A nanobody against a diguanylate cyclase

The binder covers a surface of the Copranaerobaculum intestinale diguanylate cyclase where a helix lies beside a strand and its adjoining loop. Isoleucines make much of this surface hydrophobic, with aromatic and charged residues around them.

Target sequence: MFLMLDIDYFKQYNDLYGHVQGDVCIQKIANLIQKISHEENAISIRYGGEEFLVVKFSKHPFSAEAFAKKLLEAIKKEHIERSDTEQGCVSISAGLWYQKLHSIHHIEQGIKYADEALYEAKNAGRDQIVRSSCFDEMKDMSS

Starting nanobody: DVQLVESGGGLVQPGGSLRLSCAASESIVRFYIMAWYRQGPGEQRELVAVIFTDGRTDYADSVKGRFTISRDNAKNMVYLLMSNLRPEDTAVYYCNRPYREPWGQGTQVTVSS

A model of the two together, with the target as the first chain:
Amino acid sequence: MFLMLDIDYFKQYNDLYGHVQGDVCIQKIANLIQKISHEENAISIRYGGEEFLVVKFSKHPFSAEAFAKKLLEAIKKEHIERSDTEQGCVSISAGLWYQKLHSIHHIEQGIKYADEALYEAKNAGRDQIVRSSCFDEMKDMSS
Amino acid sequence: DVQLVESGGGLVQPGGSLRLSCAASESIVRFYIMAWYRQGPGEQRELVAVIFTDGRTDYADSVKGRFTISRDNAKNMVYLLMSNLRPEDTAVYYCNRPYREPWGQGTQVTVSS
Repeated sequence: MFLMLDIDYFKQYNDLYGHVQGDVCIQKIANLIQKISHEENAISIRYGGEEFLVVKFSKHPFSAEAFAKKLLEAIKKEHIERSDTEQGCVSISAGLWYQKLHSIHHIEQGIKYADEALYEAKNAGRDQIVRSSCFDEMKDMSS
Repeated sequence: DVQLVESGGGLVQPGGSLRLSCAASESIVRFYIMAWYRQGPGEQRELVAVIFTDGRTDYADSVKGRFTISRDNAKNMVYLLMSNLRPEDTAVYYCNRPYREPWGQGTQVTVSS
């Protein structure tokens, strides 16, 4: 599972509240993502300024969508106030990709597909998860 | 602007060893997945080793057991220890964060008798 996350309208948040408050916001979100990811045996990484990557490898059945929803709901429940959006609190958008992985090459593809799905989530109105429909090209190993 | 500088390449005989280094211009190594890639003549760049923020590693099958990725967060450095080198390991080696630009200049490794 690869999950790319971005804080919705974060530039506008900084414009309204300043960079010091923006850094506090990022740290709160990072801590919450890390806590939930650790509980689920996943690795959380700050991937950019306001972007995060969560990666999980599991031999057992695992609902990647339920995990991603848990993260989005937890961020809203933190209720970091902002006056410039309709819902009045900070939210995140997510791109999700998951398949069986058999080689290191799937790490690059998983990050790429999750990032592309995140872009789609932003274009679809933010505050949502988009699952990538892309499949790993296992066909390169089959004739 | 993050800049990545690879070093430690050179000419080595088959069965030899080299240690590659990657210096990042900012304190970023502890916060990111870091990786080594290589690109042989006329080939596409391929991922050969990865190290996660919690210390877990993974390798391409072609180098597993011969290459070891590591990092030093205090020095902001990533390393690739290459042992039992083969002619097919000849390539320009790059470090980067997966799915990120820009790329460094790379360091040439040539394995030849």

Numbering is sequential along each chain, without an antibody scheme. The target's strand carries I43 to R46, the loop Y47 and G48, and the helix I104, I107, E108, I111 and K112, with V55 and F57 nearby. All structures and binding outcomes here are computed, not measured. Each variant is compared with its parent, the best design up to that point. Swaps always refer to the binder.

1. P98R and Y99H alter CDR3, where P98 makes a backbone hydrogen bond to target Y47, and Y99 makes one to E108 while resting on I111, K112 and D115. Within the binder, this change greatly decreases predicted affinity. No reliable pose emerges, and the parent stays. Two polar side chains may be a poor match for the hydrophobic side of the helix.

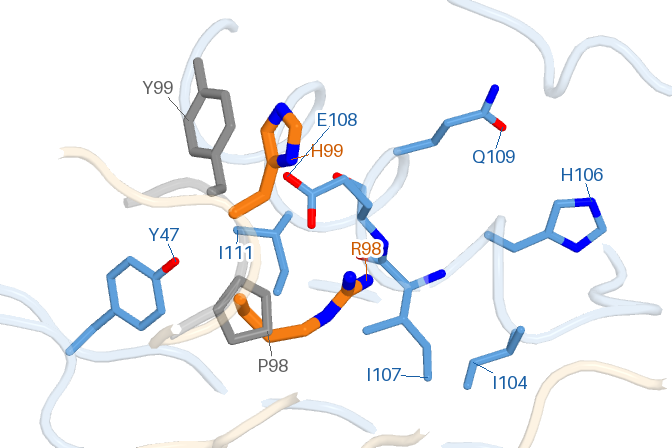
P98R and Y99H overlaid on the parent's pose near target Y47, I107, E108 and I111, with old side chains gray, new ones orange and target residues blue. The close-ups each come from a single predicted structure, whose polar contacts are dashed; the text goes by what most predictions agree on, which may be fewer bonds.

2. Y59F removes a hydroxyl from a CDR2 residue that grazes target I104, and Y99M replaces the ring lying against E108, I111, K112 and D115. The pair strengthens the predicted interaction, and the variant becomes the parent. F59 remains marginal, while M99 settles against E108 and I111 without the backbone hydrogen bond. Flexible, nonpolar methionine may fit the helix better, though the swaps are not tested separately.

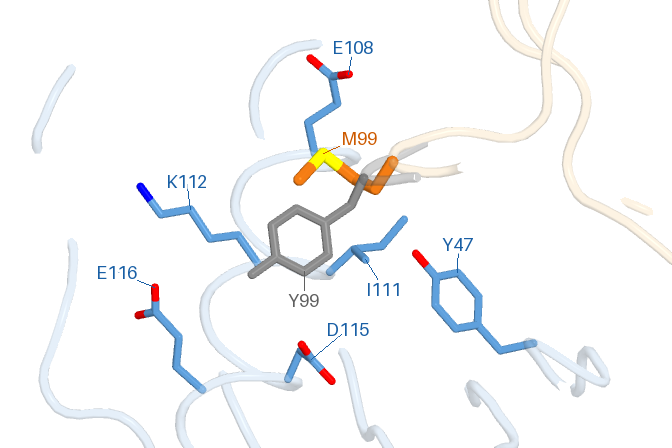
Y99M beside target E108, I111, K112 and D115.

3. D58T changes a residue at the fringe of target S103 and I104, and P98F replaces the proline that bonds to Y47 and touches I107. With these swaps, affinity will probably fall steeply, so the parent is retained. The variant cannot be placed with confidence. A rigid phenyl ring may be too bulky at 98, although threonine could contribute.

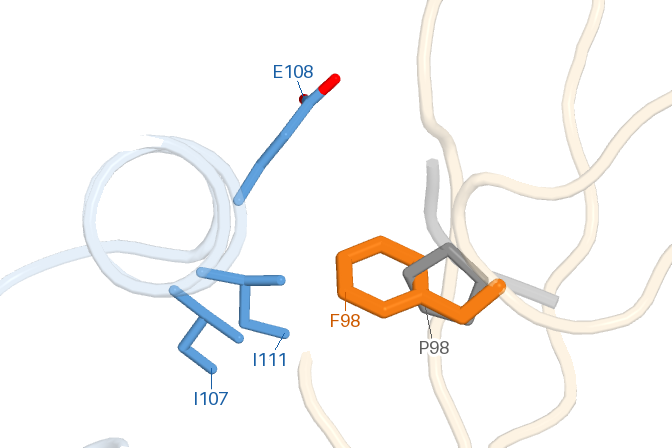
P98F near target I107, E108 and I111.

4. M99E and R100Y replace the methionine against target E108 and I111 and the arginine that lies on Y47 and hydrogen-bonds to its backbone. This variant is one to drop, as it is predicted to bind far worse. Its binding geometry is uncertain. Glutamate would bring a negative charge close to E108, a plausible source of repulsion.

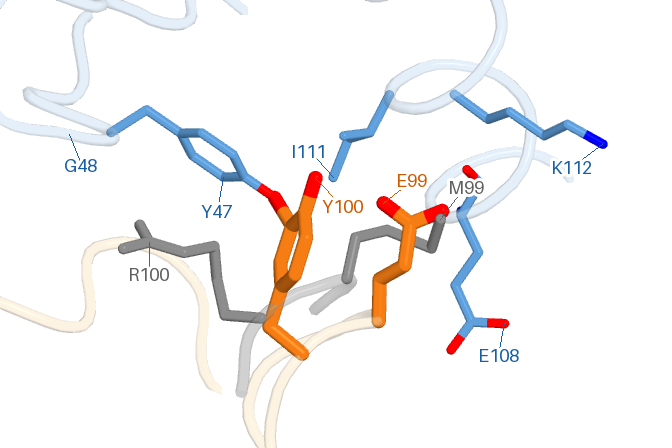
M99E and R100Y near target Y47, G48, E108 and I111.

5. R56W and D58N alter CDR2, where R56 rests on target I43 and D58 skims S103 and I104. The change decreases predicted affinity, and neither swap is kept. W56 reaches F57 and I107 instead of I43, while N58 hardly meets I104. The new hydrophobic contacts look suitable, so they do not explain the loss.

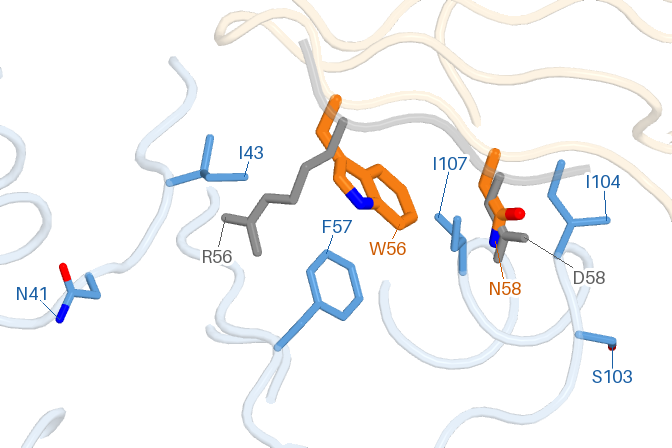
R56W and D58N near target I43, F57, I104 and I107.

6. D54N neutralizes a residue touching target I43, and R100H replaces the arginine that packs and hydrogen-bonds at Y47. Together they strengthen the modelled interaction, and both pass into a new parent. N54 and H100 preserve those contacts, while binder T53 gains a hydrogen bond to the backbone of target S44 and binder R56 now lies on F57. Shedding charge may let the loops sit more closely, but neither swap can be credited alone.

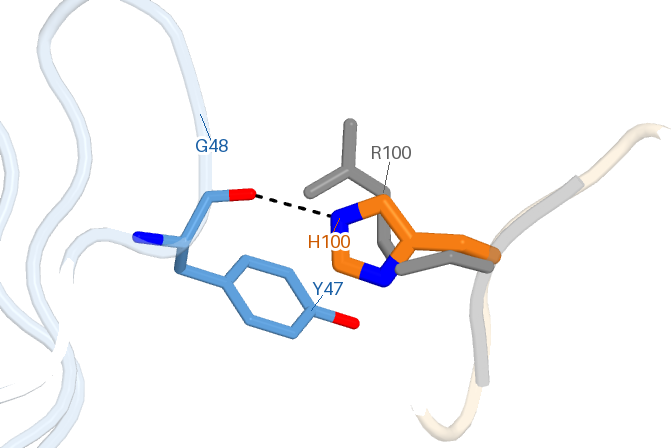
R100H beside target Y47 and G48.

7. Y32R replaces the CDR1 ring lying on target R46 and Y47, and R56K shortens the side chain against F57. Affinity will probably decrease sharply, and the parent stands. No dependable pose is found. Arginine at 32 would trade aromatic packing for a positive charge near R46, which may be the greater liability.

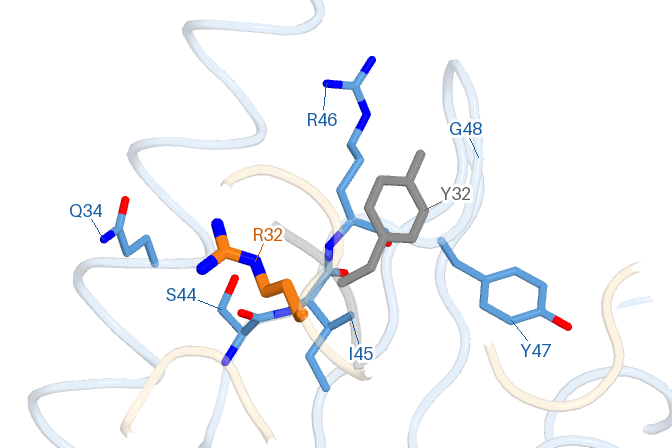
Y32R overlaid on the parent's pose near target I45, R46 and Y47.

8. F31W enlarges a residue whose backbone hydrogen-bonds to that of target R46, and M99R replaces the methionine on E108 and I111. The variant is dropped, with much weaker predicted binding. W31 keeps the bond and adds packing on R46, whereas R99 touches I111 and K112 and leaves E108. A positive charge beside K112, with no salt bridge to compensate, may account for the loss.

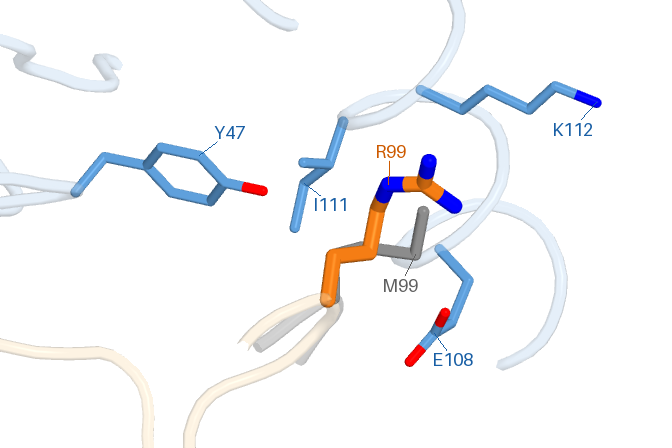
M99R near target E108, I111 and K112.

9. F52M replaces the ring set among target I43, F57 and I107, and F59L changes a residue just brushing I104. The change greatly lowers predicted affinity and is discarded. L59 stays peripheral, and M52 keeps I43 and F57 but misses I107. Binder V50 also loses I107, and binder F31 and Y32 lose their contacts with R46. The ring at 52 may therefore help seat the neighbouring loop as well as its own.

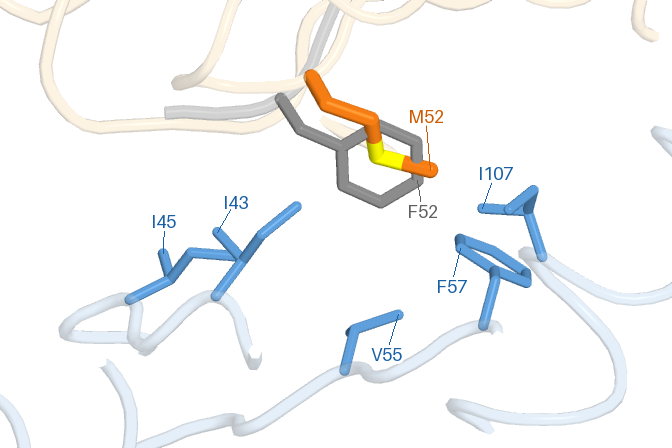
F52M among target I43, I45, V55, F57 and I107.

10. F59Y restores the starting tyrosine at the edge of target I104, and M99H replaces the methionine against E108 and I111. The pair severely weakens the predicted interaction, so the parent is unchanged. There is no trustworthy pose. Because the starting design binds in the model with Y59, suspicion falls on histidine, which is shorter and more polar than methionine.

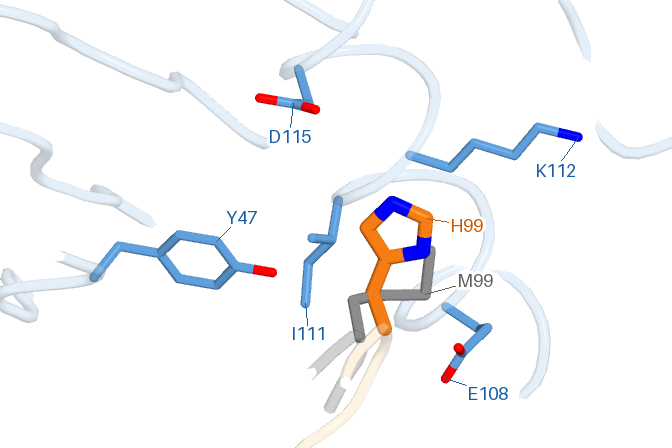
M99H near target E108, I111 and K112.

11. F31Y adds a hydroxyl to the residue paired with the backbone of target R46, and R56L replaces the arginine on F57. Affinity will probably drop a long way, and the variant is set aside. Y31 only grazes I45 and R46, and L56 scarcely reaches I43. Binder P98 regains its bond to Y47, but the bonds to R46 and S44 disappear, suggesting a looser hold on the strand.

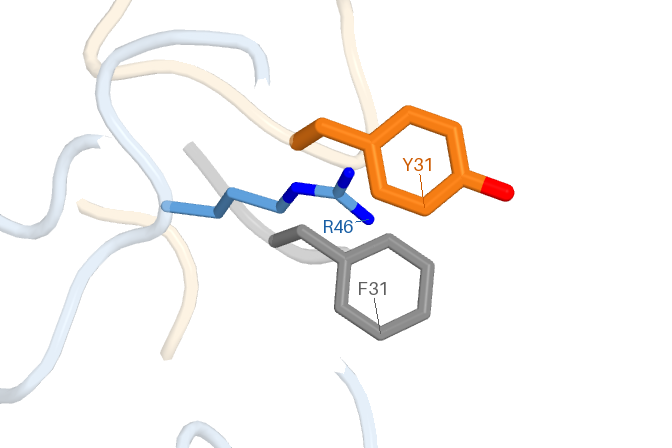
F31Y beside target R46.

12. I33N replaces the isoleucine against target I45, and P98K replaces a proline now only skirting Y47, E108 and I111. This variant is predicted to bind far worse and is not kept. The model gives no convincing placement. Both swaps bring polar groups toward isoleucines, where they would probably shed water without finding good partners.

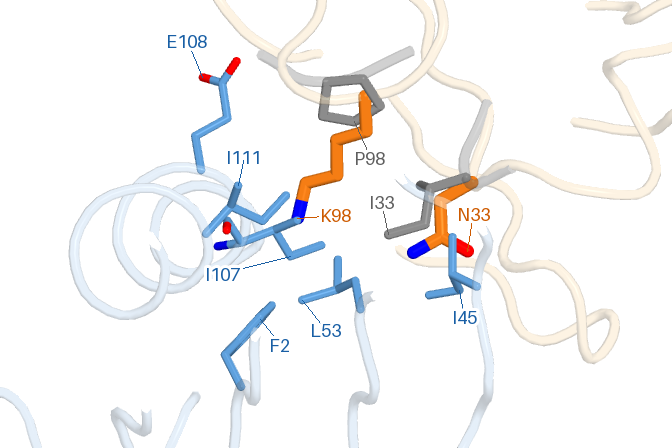
I33N and P98K overlaid on the parent's pose near target I45, I107, E108 and I111.

13. F52R replaces the ring against target I43, F57 and I107, and D58W enlarges the residue bordering S103 and I104. The change sharply decreases predicted affinity, leaving the parent in place. The pose is unresolved. Burying arginine in a hydrophobic patch is likely to be costly, and tryptophan may add crowding.

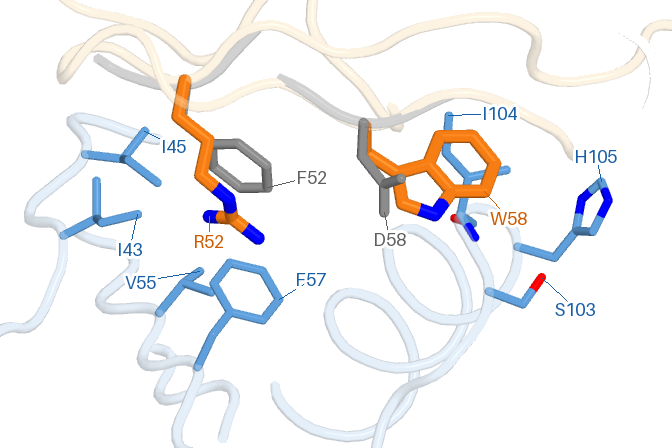
F52R and D58W overlaid on the parent's pose near target I43, F57, S103 and I104.

14. I33L shifts the branch point of the side chain on target I45, and P98I replaces the proline in faint contact with Y47, E108 and I111. The pair greatly strengthens the predicted interaction, and the variant becomes the parent. L33 stays on I45, and I98 packs against E108 and I111. Binder F52 extends to I45, although binder V50 loses I107. Together, the two branched hydrocarbons probably fill the space between strand and helix more completely.

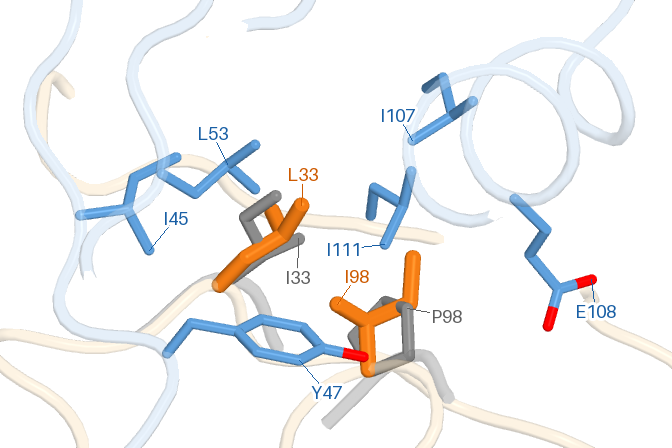
I33L and P98I near target I45, I107, E108 and I111.

15. L33P and I98M revisit those positions, which rest on target I45 and on E108 and I111, respectively. Affinity will probably decline steeply, so L33 and I98 remain. No credible pose is obtained. Proline may distort the backbone, and methionine lacks isoleucine's compact shape, so hydrophobicity alone appears insufficient.

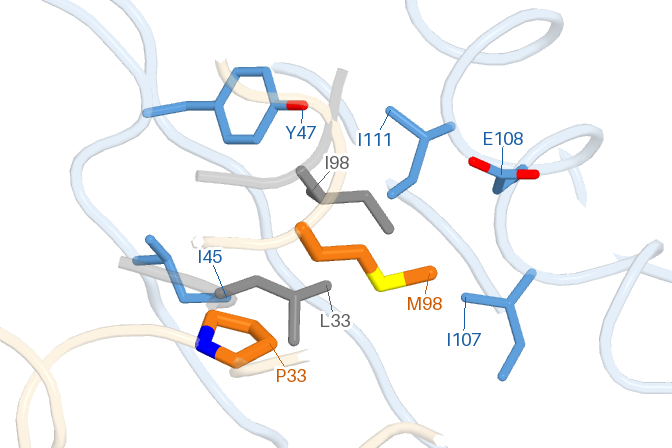
L33P and I98M near target I45, E108 and I111.

16. F31R changes the residue bonded to the backbone of target R46, and L33V shortens the side chain on I45. The variant is dropped, its predicted binding being much poorer. R31 loses the bond and merely brushes I45 and R46. V33 still touches I45, but binder F52 no longer does, and binder T53 loses its bond to S44. Repulsion from R46 or the smaller valine could each unsettle the fit along the strand.

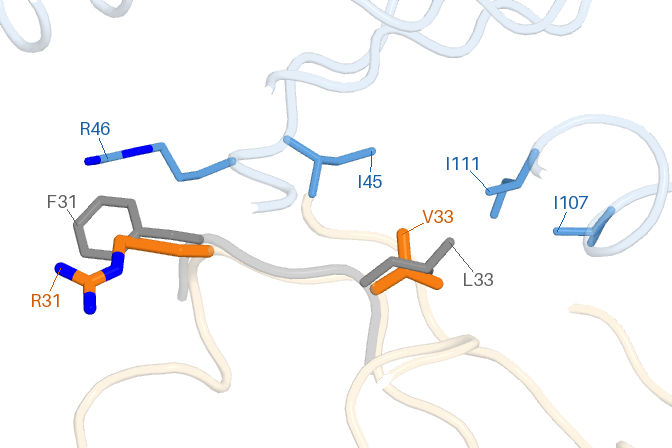
F31R and L33V near target I45 and R46.

17. F52G removes the side chain nestled among target I43, I45, V55, F57 and I107, and F59M changes the slight contact with I104. The change greatly reduces predicted affinity, and the parent is kept. The complex cannot be modelled with confidence. Glycine would leave the hydrophobic patch unfilled, the likelier cause given how little residue 59 touches.

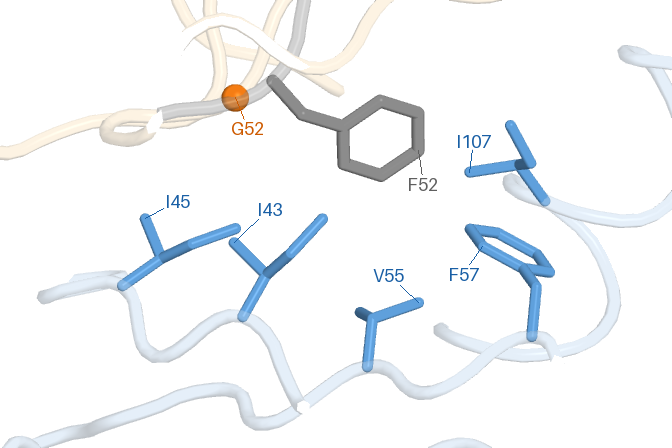
F52G near target I43, I45, V55, F57 and I107.

18. D58V replaces the aspartate now resting on target I104, and H100Y replaces the histidine that lies on Y47 and bonds to its backbone. The pair weakens the predicted interaction and is not carried forward. Yet V58 touches I104 and I107, Y100 keeps the Y47 contacts and adds a bond to the G48 backbone, and binder V50 and I98 both reach I107. These gains leave the outcome unexplained.

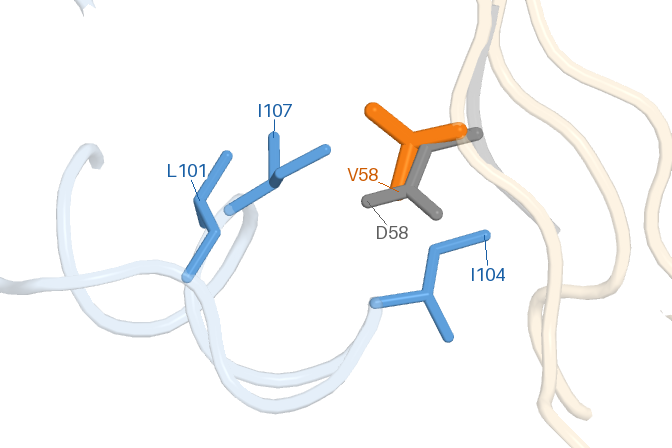
D58V near target L101, I104 and I107.

The best design overall is variant 14, which carries I33L, D54N, Y59F, P98I, Y99M and R100H. It has a confidently modelled interface and is predicted to bind far better than the starting nanobody.

Final sequence: DVQLVESGGGLVQPGGSLRLSCAASESIVRFYLMAWYRQGPGEQRELVAVIFTNGRTDFADSVKGRFTISRDNAKNMVYLLMSNLRPEDTAVYYCNRIMHEPWGQGTQVTVSS

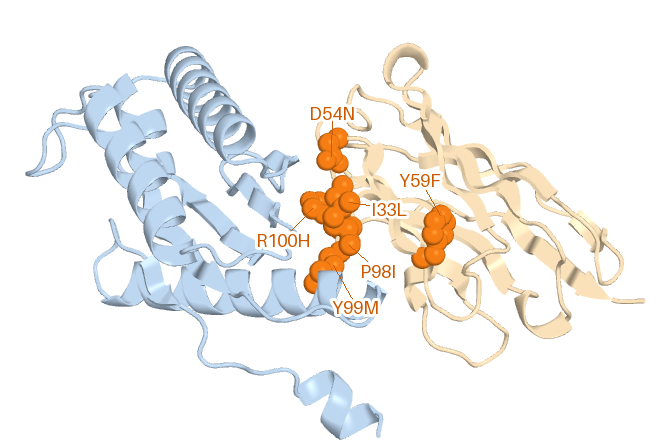
The final complex, with the target pale blue, the binder pale orange and side chains that differ from the start as orange spheres.

The predictions favor a binder that fills the hydrophobic surface between strand and helix with well-fitted nonpolar side chains. Phenylalanine at binder 52 spans target I43, I45, V55, F57 and I107, and leucine at 33 covers I45. Isoleucine at 98 and methionine at 99 lie against E108 and I111. Binder L47, V50 and D58 meet I104, and binder Y37 hydrogen-bonds to E108, though of these only D58 is varied.

Around this core, the predictions favor hydrogen bonds to the target's backbone, from binder F31 to R46, T53 to S44 and H100 to Y47. They also favor keeping the binder's Y32 ring on R46 and Y47, neutral N54 against I43, and R56 on F57.

The changes to avoid are charged or polar side chains at 33, 52, 98 and 99, added positive charge near target R46, and loss of the ring at 52. Nonpolar residues also need the proper shape, since variants with proline or valine at 33, or phenylalanine or methionine at 98, fare poorly. Because every variant pairs two swaps, these preferences for single positions are inferences, and extra contacts alone do not ensure stronger predicted binding.